Mutating a minibinder against Brassica BnaC04g27180D

The target was the BnaC04g27180D protein from Brassica.

Target sequence: MIRCVFCGERNETREHSFFACPYSYTIWDRVASRFIGRRINPDWSDMLRLVCGGAYSLMDQILIRLLFQVVVYHVWRERNLRRHQQGIKGKDQLVCMVSKAVKNRISSLGYKDHHRLEGLMRRWFEVFG

Starting binder sequence: MKSEKEIVNEKAAKEDIKQYRKDFGETMSEKQLKDFLRFQLKIHFTIILDVMKEEDDDDEEKDKKLMESVIKKFL

Predicted structure:
Amino acid sequence: MIRCVFCGERNETREHSFFACPYSYTIWDRVASRFIGRRINPDWSDMLRLVCGGAYSLMDQILIRLLFQVVVYHVWRERNLRRHQQGIKGKDQLVCMVSKAVKNRISSLGYKDHHRLEGLMRRWFEVFG
Amino acid sequence: MKSEKEIVNEKAAKEDIKQYRKDFGETMSEKQLKDFLRFQLKIHFTIILDVMKEEDDDDEEKDKKLMESVIKKFL
């Protein structure tokens, strides 16, 4: 049985790490709640339904998926760093890293003739700017 | 000849695989790393295909097969 490196809860499962854990939940809620329009349910299955669904505008749905991908990546990376005594980032620092990483990913989607890229960055700044 | 969708997804897969192996290769088993990559790449490909979607492009089954093909090719 492995305890969560962030909160100490026993039975660190995927469902705990994403996003029942207070550390990861706070990060996810801070970045995603404005798009979702309500306090986020931490249940993994409900989260997948939200991310994989189409209940939002195309632009907001793309941003929700980008946020999810980036948060999962950076939370898992910080978890691994902490298990090897190298991670020290707090929730505020990780939110900042997530925001920067999302902007970088939007920019990397720069495909010719796809005006949605401009709209994605504009929408991002409307919510987080 | 590869479609634009295929070229973009393959580039994204190569970049993500390289970065994920750099960040996690010493701390995850090969199976864990591949499972994590499959999960993340499916989300990333969904994003890419949504960005590239055109008004008359509604062949979801073709897009799903493309995603599976790229994942199989690189993982």

Every structure and every effect on binding described here was a computational prediction, and none was measured.

The first variant changed V to A at position 8, in the binder's first helix, where valine rested against target Y111. It ranked far worse than the starting sequence, which remained the parent. The binder could no longer be placed reliably on the target, perhaps because alanine was too short to cover the tyrosine ring.

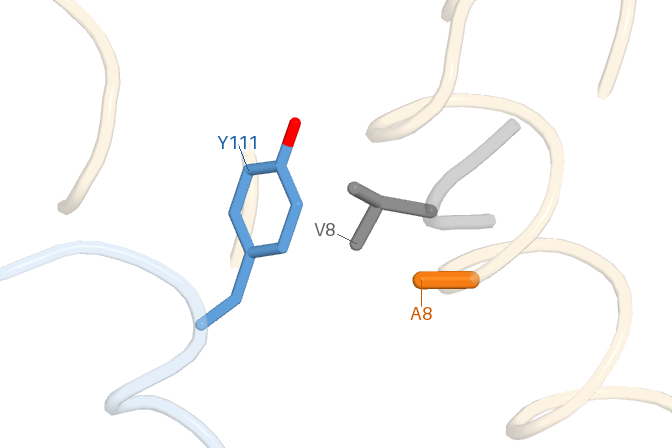
V to A at position 8 is shown beside target Y111, with the old side chain gray, the new one orange and target residues blue. Here and below, any dashes link polar atoms that lie close in one sampled model; a bond that most other predictions lack is treated as absent in the text.

In the second helix, I to Y at position 43 replaced a side chain nestled against target R65, F68 and Q69. This variant underperformed badly in silico and was dropped. It gave no dependable bound structure, but a long, rigid tyrosine may have overfilled the space available to isoleucine.

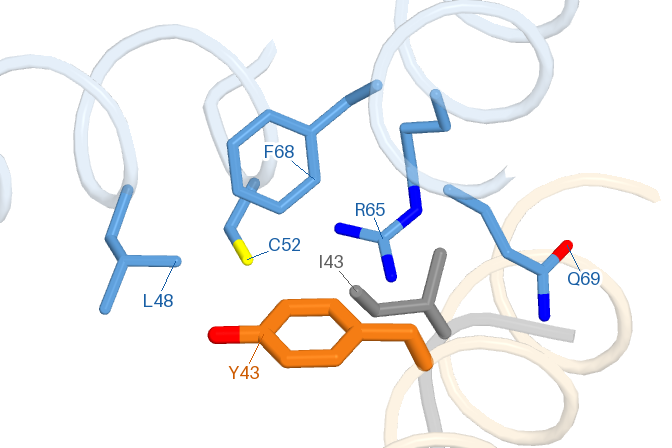
I to Y at position 43 is shown with target L48, C52, R65, F68 and Q69.

F to M at position 24 removed a first-helix ring that lay against target Y73, W76 and R77. The mutation was expected to reduce affinity sharply and was not kept. The binding arrangement became uncertain, suggesting that flexible methionine could not substitute for a flat ring among these aromatic neighbors.

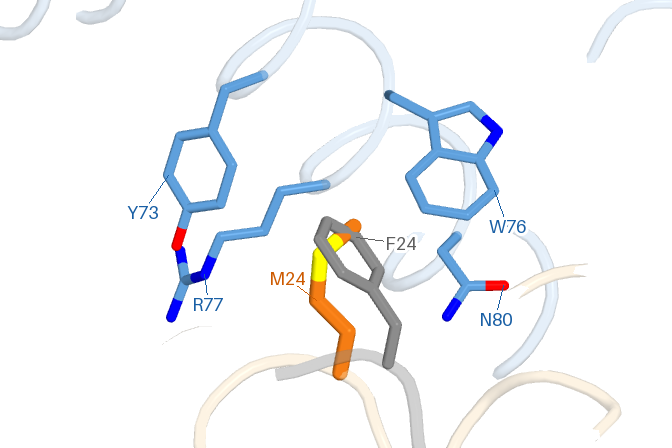
F to M at position 24 is shown with target Y73, W76, R77 and N80.

Next came Q to M at position 40, in the second helix, where glutamine touched target Q69 and shared hydrogen bonds with it involving each residue's backbone. The variant ranked far below the parent sequence and was discarded. No convincing complex emerged. Methionine is similar in size but lacks the amide, so lost hydrogen bonding was a plausible cause.

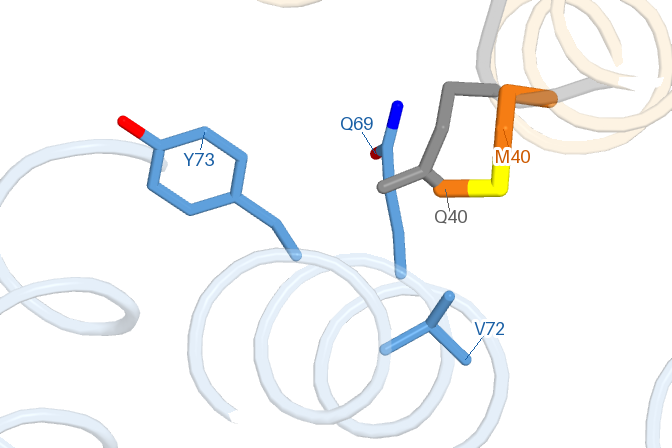
Q to M at position 40 is shown with target Q69, V72 and Y73.

K to A at position 53 altered the loop after the second helix, at a residue joined to target R116 by a backbone hydrogen bond. Predicted affinity fell steeply, and lysine stayed. The binder's placement was unreliable, and the original contact did not readily explain so large an effect.

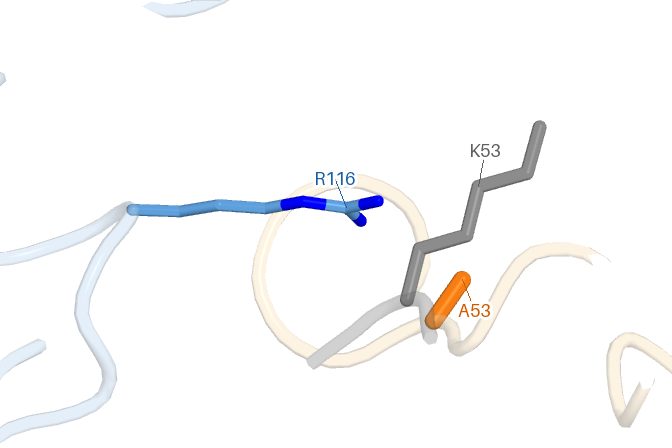
K to A at position 53 is shown with target R116.

Nearby, V to D at position 51 changed a second-helix residue that also had a backbone hydrogen bond with target R116. It ranked much worse and was rejected. There was no trustworthy structure to inspect, though a charge may have been poorly tolerated near the target's hydrophobic I62 and L109.

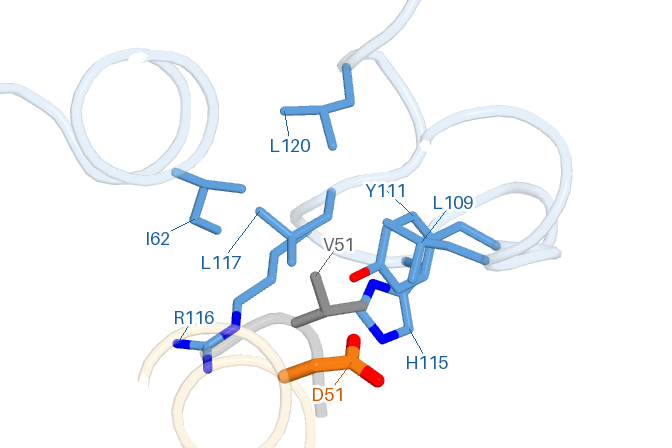
V to D at position 51 is shown with target residues including I62, L109, Y111 and R116.

D to M at position 16, in the first helix, replaced an aspartate that formed a salt bridge with target R105. This variant outperformed the starting sequence in silico and became the parent. Methionine only grazed target Q69, but binder Q19 gained a hydrogen bond to target Y73, binder H44 gained one to target Q69, and binder T27 settled against target N80. Binder D23 lost its packing against target R77. The benefit may have come from this wider adjustment, which apparently outweighed the salt bridge.

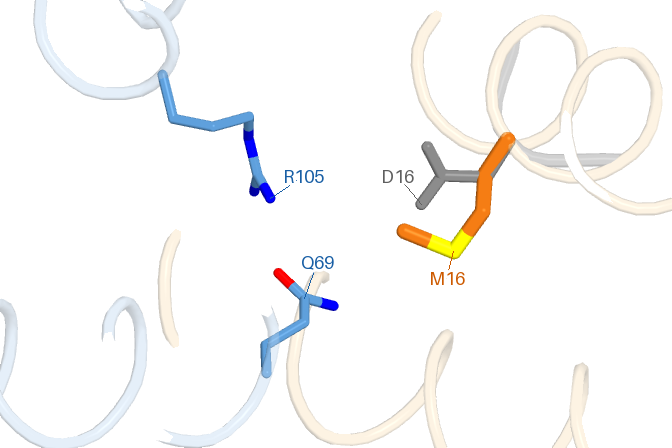
D to M at position 16 is shown with target Q69 and R105.

F to M at position 36 took away a second-helix ring that covered target V72 and W76. The variant ranked worse than the new parent sequence and was set aside. Methionine still reached W76 but missed V72, suggesting that the breadth of the ring helped span this patch.

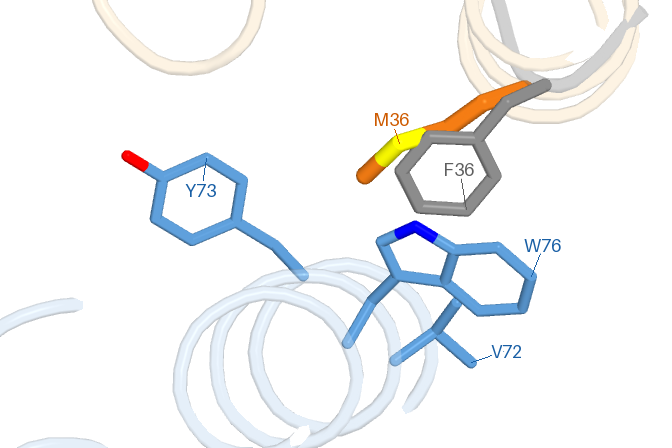
F to M at position 36 is shown with target V72, Y73 and W76.

Another variant combined N to L at position 9 with T to L at position 46. The asparagine, in the first helix, had no lasting target contact, while the threonine, in the second, touched target R65. Together they were expected to enhance affinity, and both entered the parent sequence. Binder L9 still had no regular partner, whereas L46 reached target C52 as well as R65, and binder I43 picked up target V51. Fuller hydrophobic packing was a likely explanation, although neither mutation was tried alone.

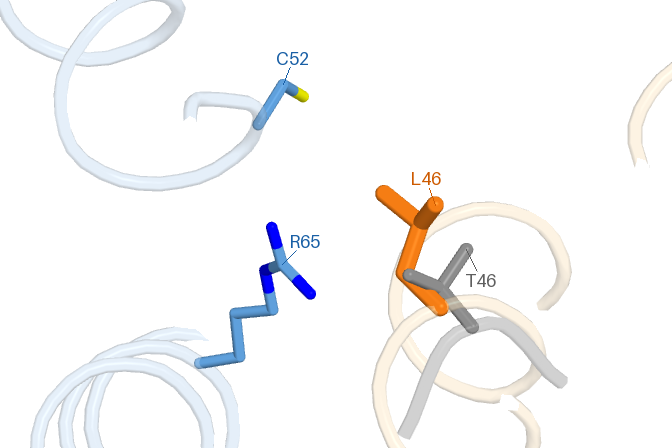
T to L at position 46 is shown with target C52 and R65.

E to K at position 4 reversed a charge early in the first helix, where glutamate only brushed target K112 and H114. The ranking was essentially unchanged, so glutamate was retained. Lysine made glancing contact with K112, and the position was probably too peripheral for its charge to matter much.

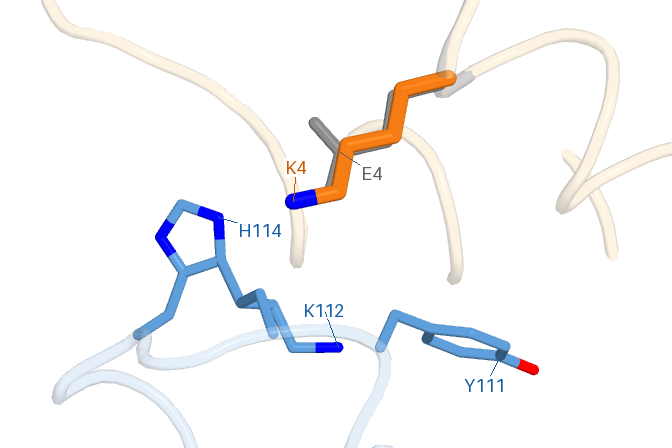
E to K at position 4 is shown with target Y111, K112 and H114.

D to Y at position 23 was paired with Q to E at position 40. The first-helix aspartate had a hydrogen bond to target Y73 and a salt bridge with R77, while the glutamine hydrogen-bonded with target Q69 and touched V72. The pair underperformed by a wide margin in silico and was abandoned. Tyrosine leaned on R77 without either polar interaction, and glutamate lost V72 and the bond to the backbone of Q69. Unlike glutamine, a charged glutamate side chain cannot donate a hydrogen bond. That fitted the earlier result with methionine at position 40, but either mutation could have been responsible.

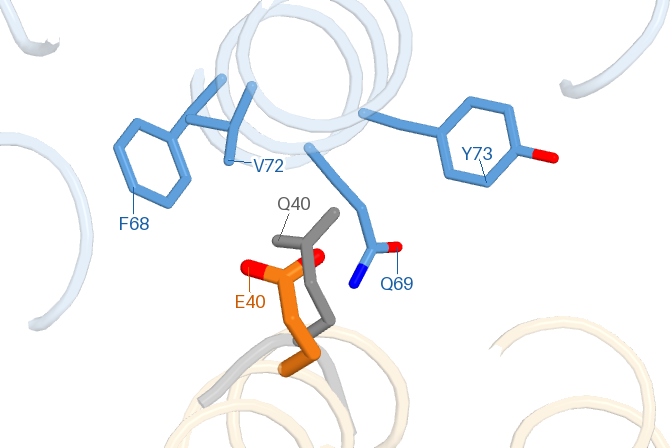
Q to E at position 40 is shown with target F68, Q69, V72 and Y73.

Y to F at position 20 came with L to V at position 46. The first-helix tyrosine lay against target Y73, and the leucine against target C52 and R65. This variant ranked worse, leaving the parent sequence unchanged. Phenylalanine preserved the Y73 contact, but valine fell short of C52, and binder I43 lost target V51. Reduced packing around position 46 seemed a reasonable cause, though the missing tyrosine hydroxyl could also have mattered.

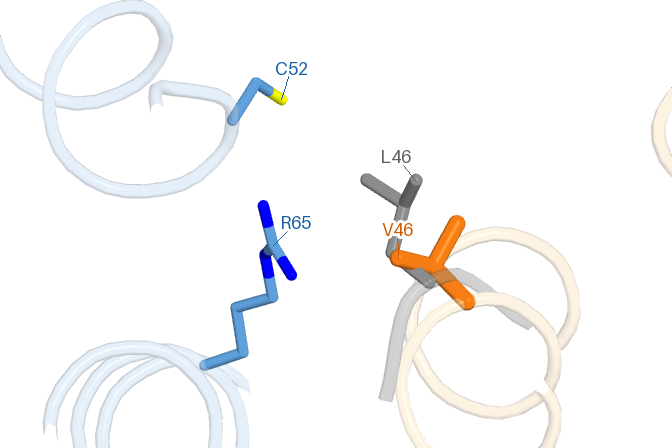
L to V at position 46 is shown with target C52 and R65.

Within the second helix, F to L at position 36 was combined with I to M at position 47. The phenylalanine contacted target V72 and W76, and the isoleucine target R65, L66 and L109. The combination was expected to reduce affinity and was not adopted. Leucine retained only W76 and methionine only L66, while binder F39 lost target F68. New contacts elsewhere apparently did not compensate. The loss of V72 echoed methionine at position 36, but the two mutations' effects could not be separated.

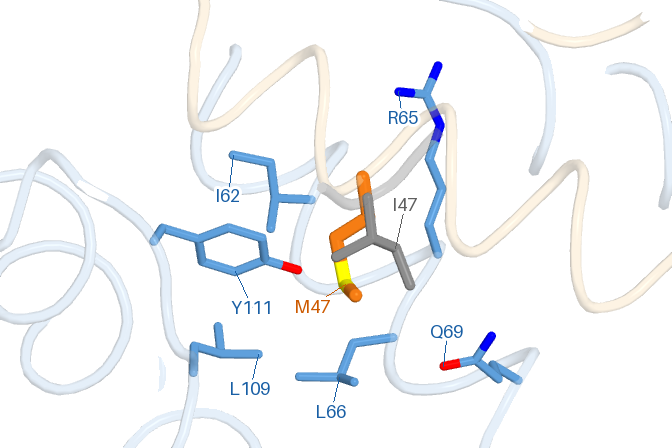
I to M at position 47 is shown with target residues including R65, L66 and L109.

H to D at position 44 replaced a second-helix histidine that hydrogen-bonded to target Q69. The variant ranked better and became the parent sequence. Aspartate kept a hydrogen bond to Q69, also packed against it, and formed a salt bridge with target R105. That arginine had lost its acidic partner when binder position 16 became methionine, and position 44 may have been a better place from which to pair with it.

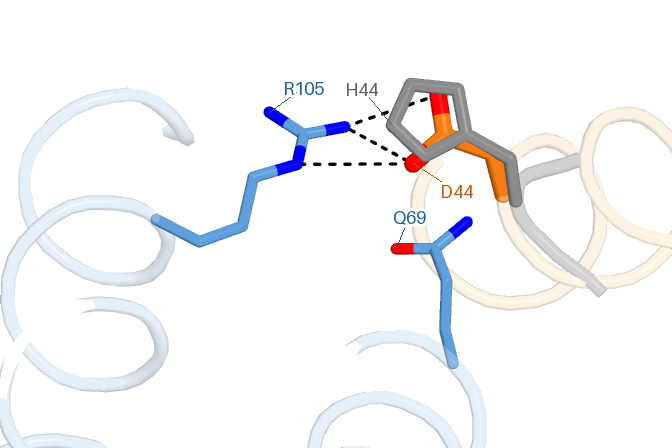
H to D at position 44 is shown with target Q69 and R105.

Y to N at position 20 and L to F at position 46 were then made together, replacing the tyrosine on target Y73 and the leucine on target C52 and R65. The variant underperformed in silico, and neither mutation was kept. Both new residues held the same partners, but binder Q40 lost its packing with target Q69 and its bond to that residue's backbone. The altered side-chain sizes may have shifted the helices, though the contacts did not single out either mutation.

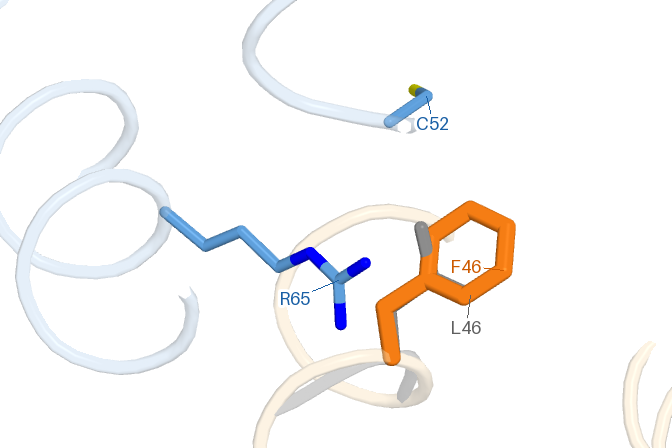
L to F at position 46 is shown with target C52 and R65.

I to Y at position 47 put a ring where isoleucine met target R65, L66 and L109. It was expected to reduce affinity, so isoleucine remained. Tyrosine gave up R65 and added target I62 and R105, while binder Q40 and D44 each lost hydrogen bonding to target Q69. The larger residue seemed to gain its reach at the expense of the neighboring polar network.

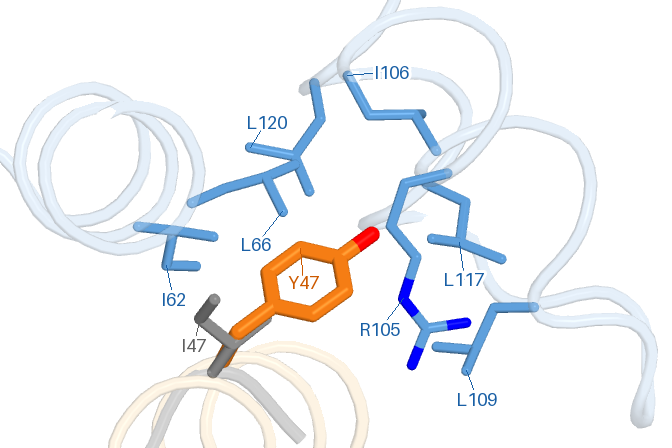
I to Y at position 47 is shown with target residues including I62, L66, R105 and L109.

F to W at position 24 enlarged the ring that sat against target Y73, W76 and R77. This variant ranked worse than the parent sequence and was dropped. Tryptophan kept those partners and reached target N80, but binder T27 lost its packing there, possibly through crowding. Together with the methionine result, this suggested a site suited to phenylalanine in both shape and size.

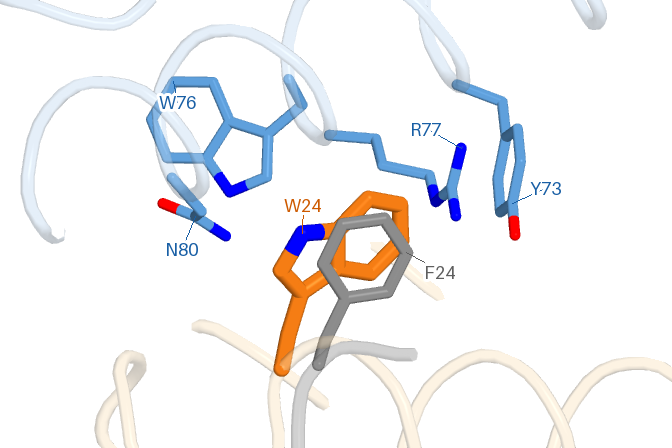
F to W at position 24 is shown with target Y73, W76, R77 and N80.

The best design overall carried N to L at position 9, D to M at position 16, H to D at position 44 and T to L at position 46. It ranked far better than the starting sequence, and its interface was predicted with confidence.

Final binder sequence: MKSEKEIVLEKAAKEMIKQYRKDFGETMSEKQLKDFLRFQLKIDFLIILDVMKEEDDDDEEKDKKLMESVIKKFL

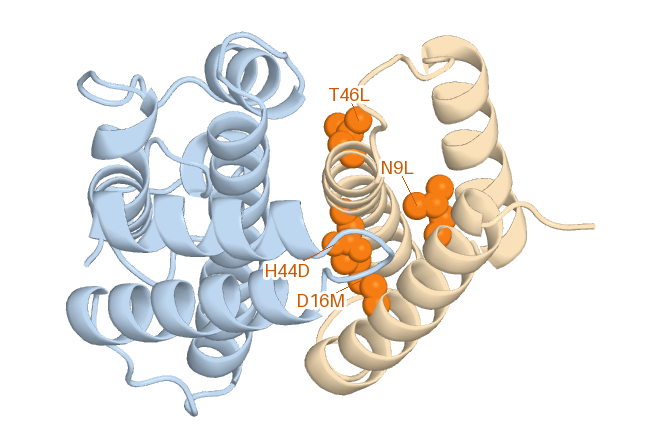
The whole final complex is shown with the target pale blue, the binder pale orange and the side chains that differ from the start as orange spheres.

The predictions favored a binder with a polar center flanked by closely fitted hydrophobic residues. At the center, they preferred glutamine at position 40 to hydrogen-bond with target Q69, and aspartate at 44 to engage Q69 and R105, alongside methionine rather than aspartate at 16. On one side, phenylalanines at 24 and 36 covered the target patch around V72, Y73 and W76. On the other, isoleucines at 43 and 47 fitted around target R65, with 47 extending to L66 and L109, while valines at 8 and 51 met target Y111. Leucine at 46, tyrosine at 20 and aspartate at 23 were also favored, though only on the evidence of paired mutations.

The predictions argued against tyrosine at 43 or 47, tryptophan at 24, methionine at 24, 36 or 40, aspartate at 51, and trimming V8 or K53 of the binder to alanine. Reaching extra target residues was not enough in itself, and the favored designs added packing or charge pairing while preserving the hydrogen bonds around target Q69.